Side-chain changes in a minibinder against the PLAT domain of pancreatic lipase-related protein 2

The target was the PLAT domain of human pancreatic lipase-related protein 2, with the sequence: WRYKISVTLSGKEKVNGYIRIALYGSNENSKQYEIFKGSLKPDASHTCAIDVDFNVGKIQKVKFLWNKRGINLSEPKLGASQITVQSGEDGTEYNFCSSDTVEENVLQSLYPC

The site spanned several strands and their neighbouring loops. The starting binder, a 69-residue minibinder that met it with two helices and their connecting loop, was: SGNMSPATLALFMYLVRRYRKLRRIARRNEEKARRRGEPPDQDEQQHQAGIIEQAENTAAAIRYLLAQN

Predicted structure:
Amino acid sequence: WRYKISVTLSGKEKVNGYIRIALYGSNENSKQYEIFKGSLKPDASHTCAIDVDFNVGKIQKVKFLWNKRGINLSEPKLGASQITVQSGEDGTEYNFCSSDTVEENVLQSLYPC
Amino acid sequence: SGNMSPATLALFMYLVRRYRKLRRIARRNEEKARRRGEPPDQDEQQHQAGIIEQAENTAAAIRYLLAQN
């Protein structure tokens, strides 16, 4: 089951790291999938296709996680301002939004907008 | 381990702060899961395992830094 995920980042400074997304569906919730690894820049968008072993059903929320790579003495905060998920099965497009930014290793829930 | 350079001391303090933060997150996640009374989702299990691994790697880096100084 293919899903096309687009993540728009938010925050104030760029950081080298990676981002992961989990889909929370009416049928079943997915594991985390890595969407992008590299320079995480505020306002940048990253698109990735993932293959899930099952149909998650209607997508009710998503969880966003980011981590920095390497040593960074600052404590940057990043968030996902918008996440778009398109189901490859029927083309249904879901939109999730948040205004929060979080430190690394803090799960951020995004809800339908 | 003797006197540390200012740069080495800054790195050590960063690693200790990071280790303590990771341990705090791990404990908070365990308490939240216990209060819910439900098993954690797969992504939550992956997250907790990742937190623990990062903490162990940070502790190892601290030990290495101390052994070099």

Helix 1 faced target K68, I71, L73 and the acidic E75, E103 and E104. The loop and helix 2 lay across target Y24, Q32, K63, L65, N105 and L107. All structures and binding effects described here were computed, not measured. Each design was made from, and compared with, the best one so far, called the parent. Residues belong to the binder unless assigned to the target.

The first design carried R18H in helix 1, where R18 had formed a salt bridge with target E104 while sitting near the like-charged target K68. Predicted affinity fell sharply, and no reliable bound arrangement was found. Histidine is shorter and mostly uncharged, so it probably could not maintain the ion pair.

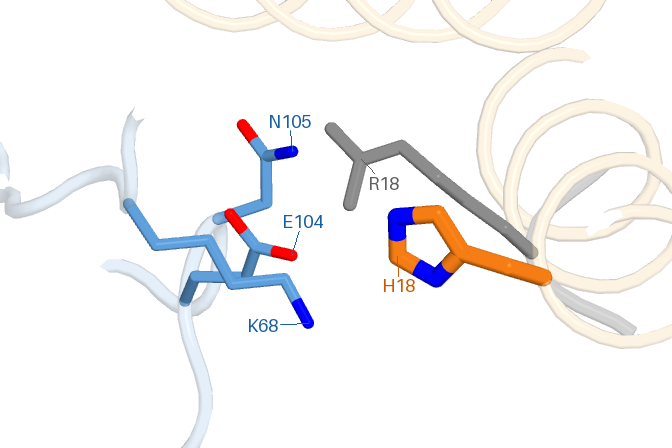
R18H beside target K68, E104 and N105, with the old side chain in gray, the new one in orange and target residues in blue. In every panel, a dashed line is a polar contact in that particular model; the discussion ignores those that don't recur across predictions.

H47D and I62L were made together in helix 2. H47 had rested against target L65 and L107 and hydrogen-bonded to the backbone of target N105, whereas I62 had no lasting contact. The pair was predicted to diminish binding greatly, and the binder could not be placed with confidence. A carboxylate against two leucines was the likelier cause, although neither change was tested alone.

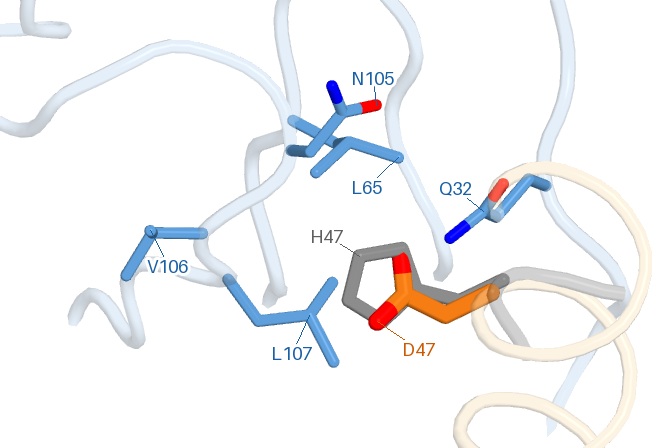
H47D with target L65, N105 and L107.

E44G replaced the helix 2 glutamate that had paired with target K63. The change was predicted to be strongly deleterious, leaving no dependable model of the complex. Glycine cannot form that salt bridge and also tends to destabilize helices, and either effect could have contributed.

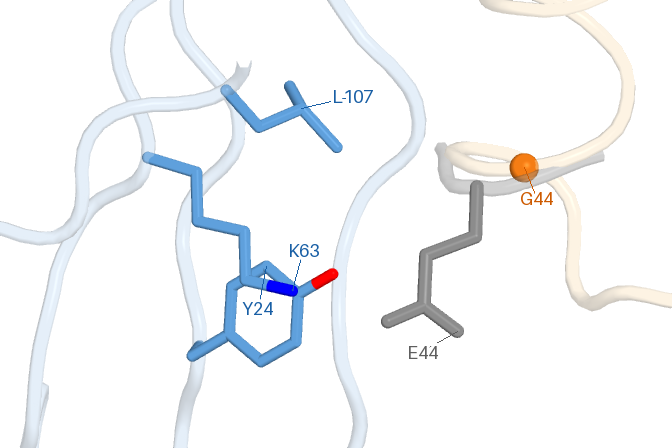
E44G with target Y24, K63 and L107.

D43N altered the adjacent residue, which had nestled against target A22, Y24 and Q32, hydrogen-bonding to the tyrosine and, through its own backbone, to the glutamine. Predicted affinity fell. N43 still bonded to target Y24 and reached the backbone of target S30, but the binder shifted and Y14 lost its hydrogen bond to target K68. Since the two side chains are nearly the same size, the carboxylate seemed to matter for seating the binder.

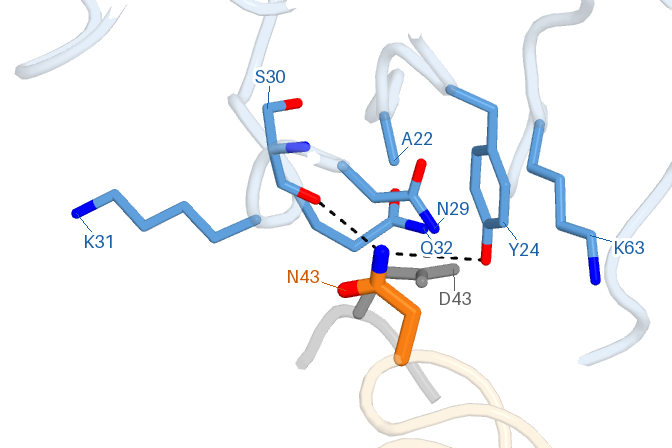
D43N with target A22, Y24, S30 and Q32.

The next design combined D41E, I51V and I52L. In the loop, D41 had touched and hydrogen-bonded to target Y24; in helix 2, I51 had lain against target N105 and I52 had no regular partner. This design was expected to be a stronger binder and became the parent. E41 stayed against target Y24 but now bonded to target N29, V51 still met target N105, and L52 remained unengaged. The longer reach of glutamate may have helped, but its share could not be separated from the others.

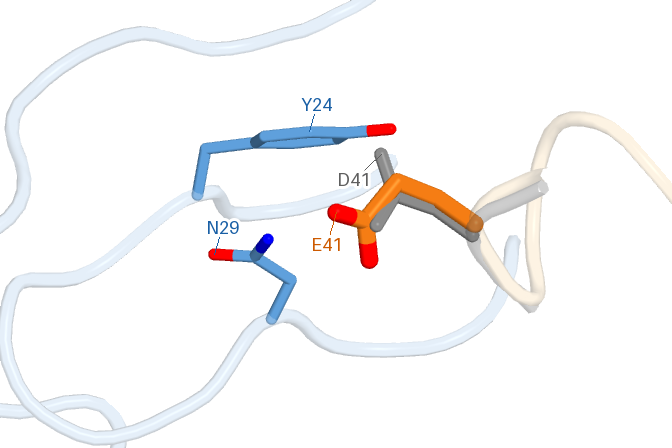
D41E with target Y24 and N29.

Y14I, I25H and E44Y followed. In helix 1, Y14 had hydrogen-bonded to target K68 and leaned on target I71 and L73, and I25 had grazed target E104 and N105; E44 had paired with target K63. Predicted affinity dropped steeply, and no trustworthy bound structure emerged. Isoleucine cannot supply the tyrosine's hydrogen bond, nor tyrosine the glutamate's charge, so both helices may have lost their hold.

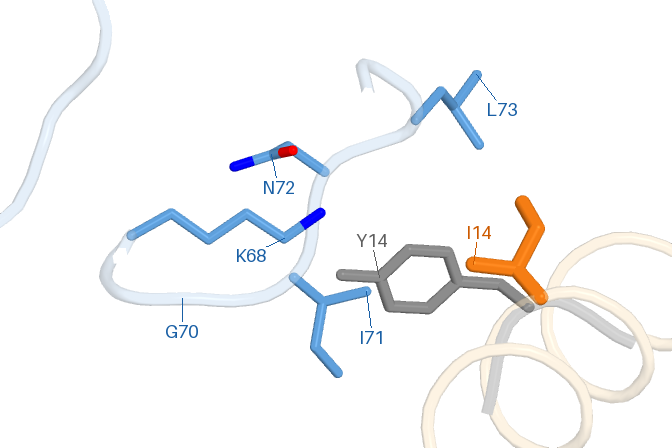
Y14I with target K68, I71 and L73.

K21H and Q54S changed a helix 1 lysine that had formed salt bridges with target E75 and E103, and a helix 2 glutamine that had hydrogen-bonded to target N105. The combination was predicted to diminish binding. H21 made hydrogen bonds to target E103 and the backbone of target E104 in place of the ion pairs, while both S54 and V51 were out of steady contact with target N105. Serine was probably too short to reach, though the lost charge may also have counted.

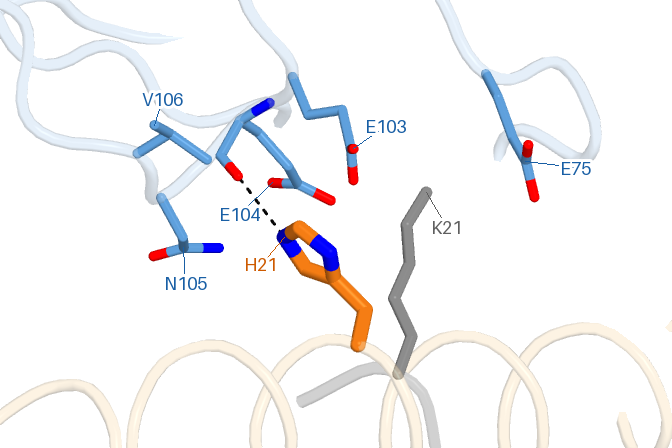
K21H with target E75, E103 and E104.

Another design joined the reversion E41D to D43N and R63L. E41 had contacted target Y24 and N29, D43 had engaged target A22, Y24 and Q32, and the binder's R63, in helix 2, had no persistent contact. It was expected to be a much weaker binder. D41 bonded to target Y24 instead of N29, and N43 hydrogen-bonded to target Y24 and Q32 without the aspartate's close fit. K21 also exchanged target E103 for E104. The loss was consistent with that from D43N alone, perhaps compounded by the other changes.

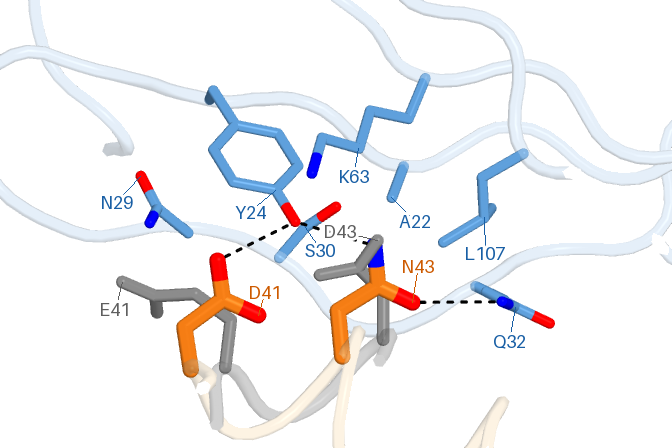
D43N and E41D with target A22, Y24, N29 and Q32.

K21Y, E41V and D43I replaced the residues facing, respectively, target E75 and E103, target Y24 and N29, and target A22, Y24 and Q32. Together they were predicted to be highly deleterious, and the binding mode was left uncertain. Valine and isoleucine offer no side-chain hydrogen bonds, which plausibly suited the polar surroundings of target Y24 poorly.

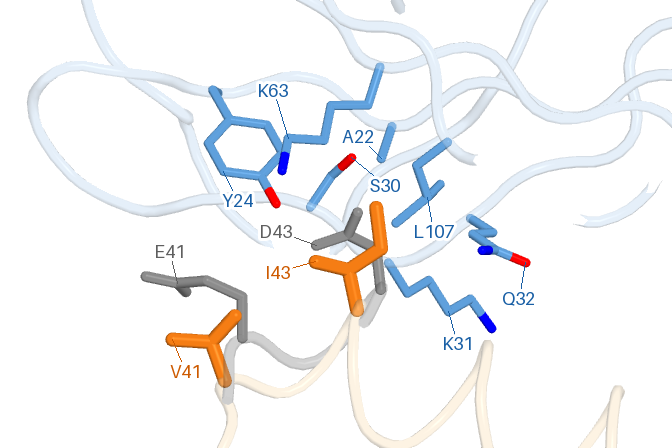
D43I and E41V with target A22, Y24 and Q32.

K21E and E56R reversed two charges. K21 had paired with target E75 and E103, while E56 in helix 2 had no stable partner on the target. Predicted affinity fell. E21 sat close to target E103 and R56 stayed unengaged, so repulsion between the acids was the likely reason.

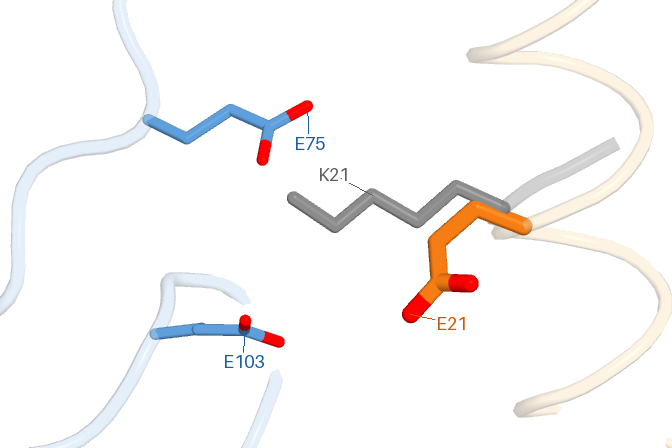
K21E with target E75 and E103.

K21M changed the same lysine, this time alongside H47Q, where histidine had touched target L65, N105 and L107. The pair was predicted to be roughly neutral, and the parent was retained. Q47 preserved the leucine contacts and the bond to the backbone of target N105. M21 only brushed target E75 and E104, while R17 gained a bond to the backbone of target L73 and I25 met target V106. The salt bridges of K21 thus appeared dispensable, at least in this combination.

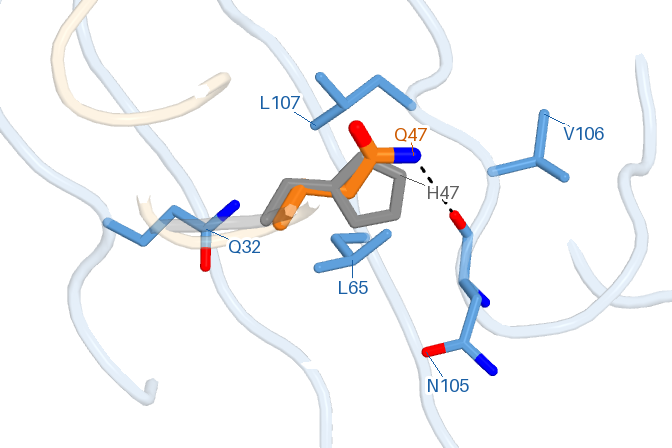
H47Q with target L65, N105 and L107.

L22H and D43E came next. L22 in helix 1 had lightly touched target N105, and D43 had fitted against target A22, Y24 and Q32. The changes were predicted to diminish binding severely. Yet H22 hydrogen-bonded to target N105, and E43 bonded to target Y24 and Q32 and added a salt bridge with target K63. Against this, neither E41 nor E43 lay closely on target Y24, and K21 lost its pairing with target E103. The longer acid may have disturbed the fit, but the contacts did not clearly explain so large a fall.

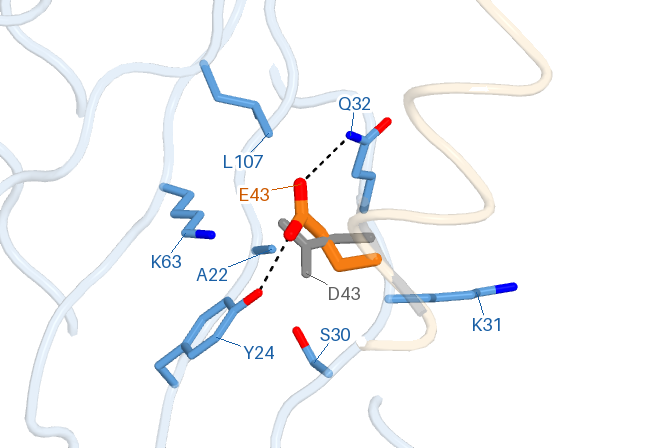
D43E with target Y24, Q32, K63 and L107.

H47N was paired with N57D in helix 2. H47 had occupied the patch formed by target L65, N105 and L107, and N57 had no consistent contact. Predicted affinity was essentially unchanged, so the parent stayed. N47 kept the leucine contacts and the bond to the backbone of target N105, and D57 found no partner. As with glutamine, a neutral amide seemed able to stand in for histidine.

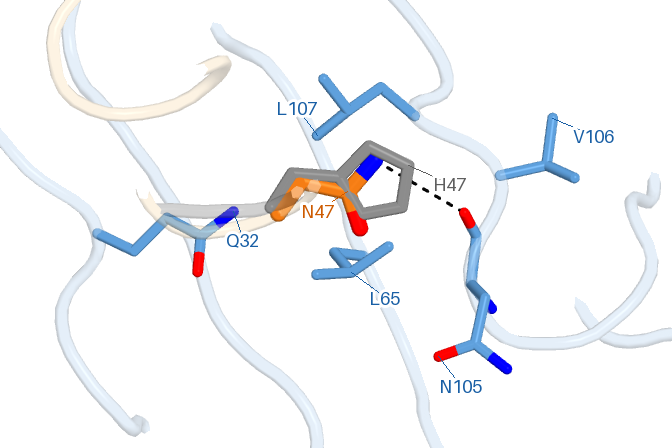
H47N with target L65, N105 and L107.

R18K and Y19L altered neighbours in helix 1. R18 had paired with target E104 close to target K68, while Y19 had made no sustained contact. The pair was predicted to boost binding and was carried forward. K18 kept the salt bridge without the close approach to target K68, L19 remained unengaged, and Y14 lost contact with target I71. Reduced repulsion was a plausible reason, though a contribution from Y19L could not be excluded.

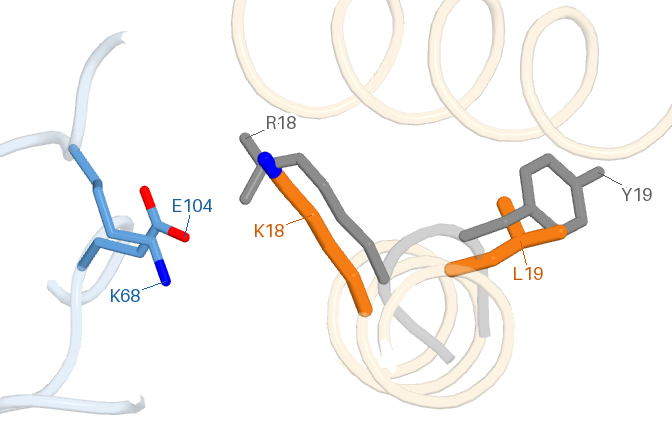
R18K and Y19L with target K68 and E104.

M13R changed a helix 1 methionine that had no regular contact with the target. It was predicted to be beneficial and was kept. R13 likewise found no steady partner, and Y14 lost a hydrogen bond to the backbone of target N72, so the contacts did not account for the gain.

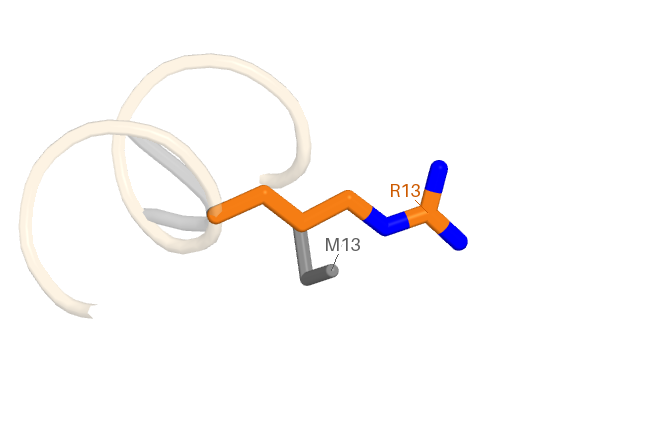
M13R, with no target residue near enough to be drawn.

This last design, carrying M13R, R18K, Y19L, D41E, I51V and I52L, was the best overall. It had a confidently modelled interface and was expected to be a far stronger binder than the start. Its sequence was: SGNMSPATLALFRYLVRKLRKLRRIARRNEEKARRRGEPPEQDEQQHQAGVLEQAENTAAAIRYLLAQN

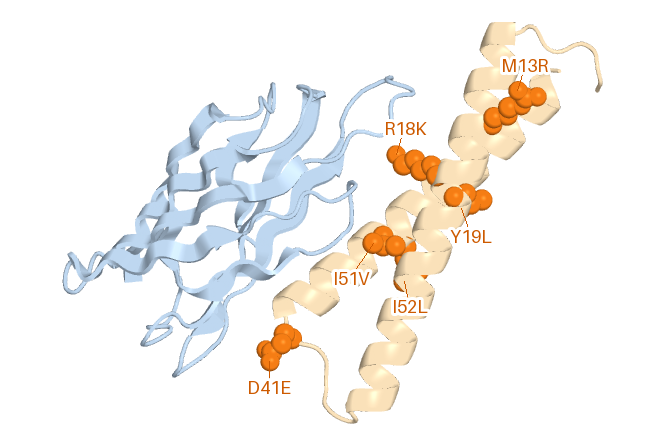
The final complex, with the target in pale blue, the binder in pale orange and side chains that differ from the start as orange spheres.

On helix 1, the predictions favored basic residues at positions 17, 18 and 21 facing target E75, E103 and E104, together with Y14 against target K68 and L73. Position 18 appeared to need a long, positive side chain, with lysine in the best design and histidine strongly disfavored. Position 21 tolerated methionine in one combination, whereas designs with glutamate, histidine or tyrosine there fared worse. Arginine was preferred to methionine at position 13 despite lacking a direct partner.

In the loop and helix 2, the predictions favored aspartate at 43 against target Y24 and Q32, glutamate at 44 opposite target K63, and a neutral hydrogen-bond donor (histidine, glutamine or asparagine) at 47, beside target L65, N105 and L107. Glutamate at 41, reaching target N29, and glutamine at 54, reaching target N105, were supported only by combined changes. The choices to avoid were asparagine at 43 and glycine at 44 and, less certainly, larger or hydrophobic residues at 43 and an acid at 47.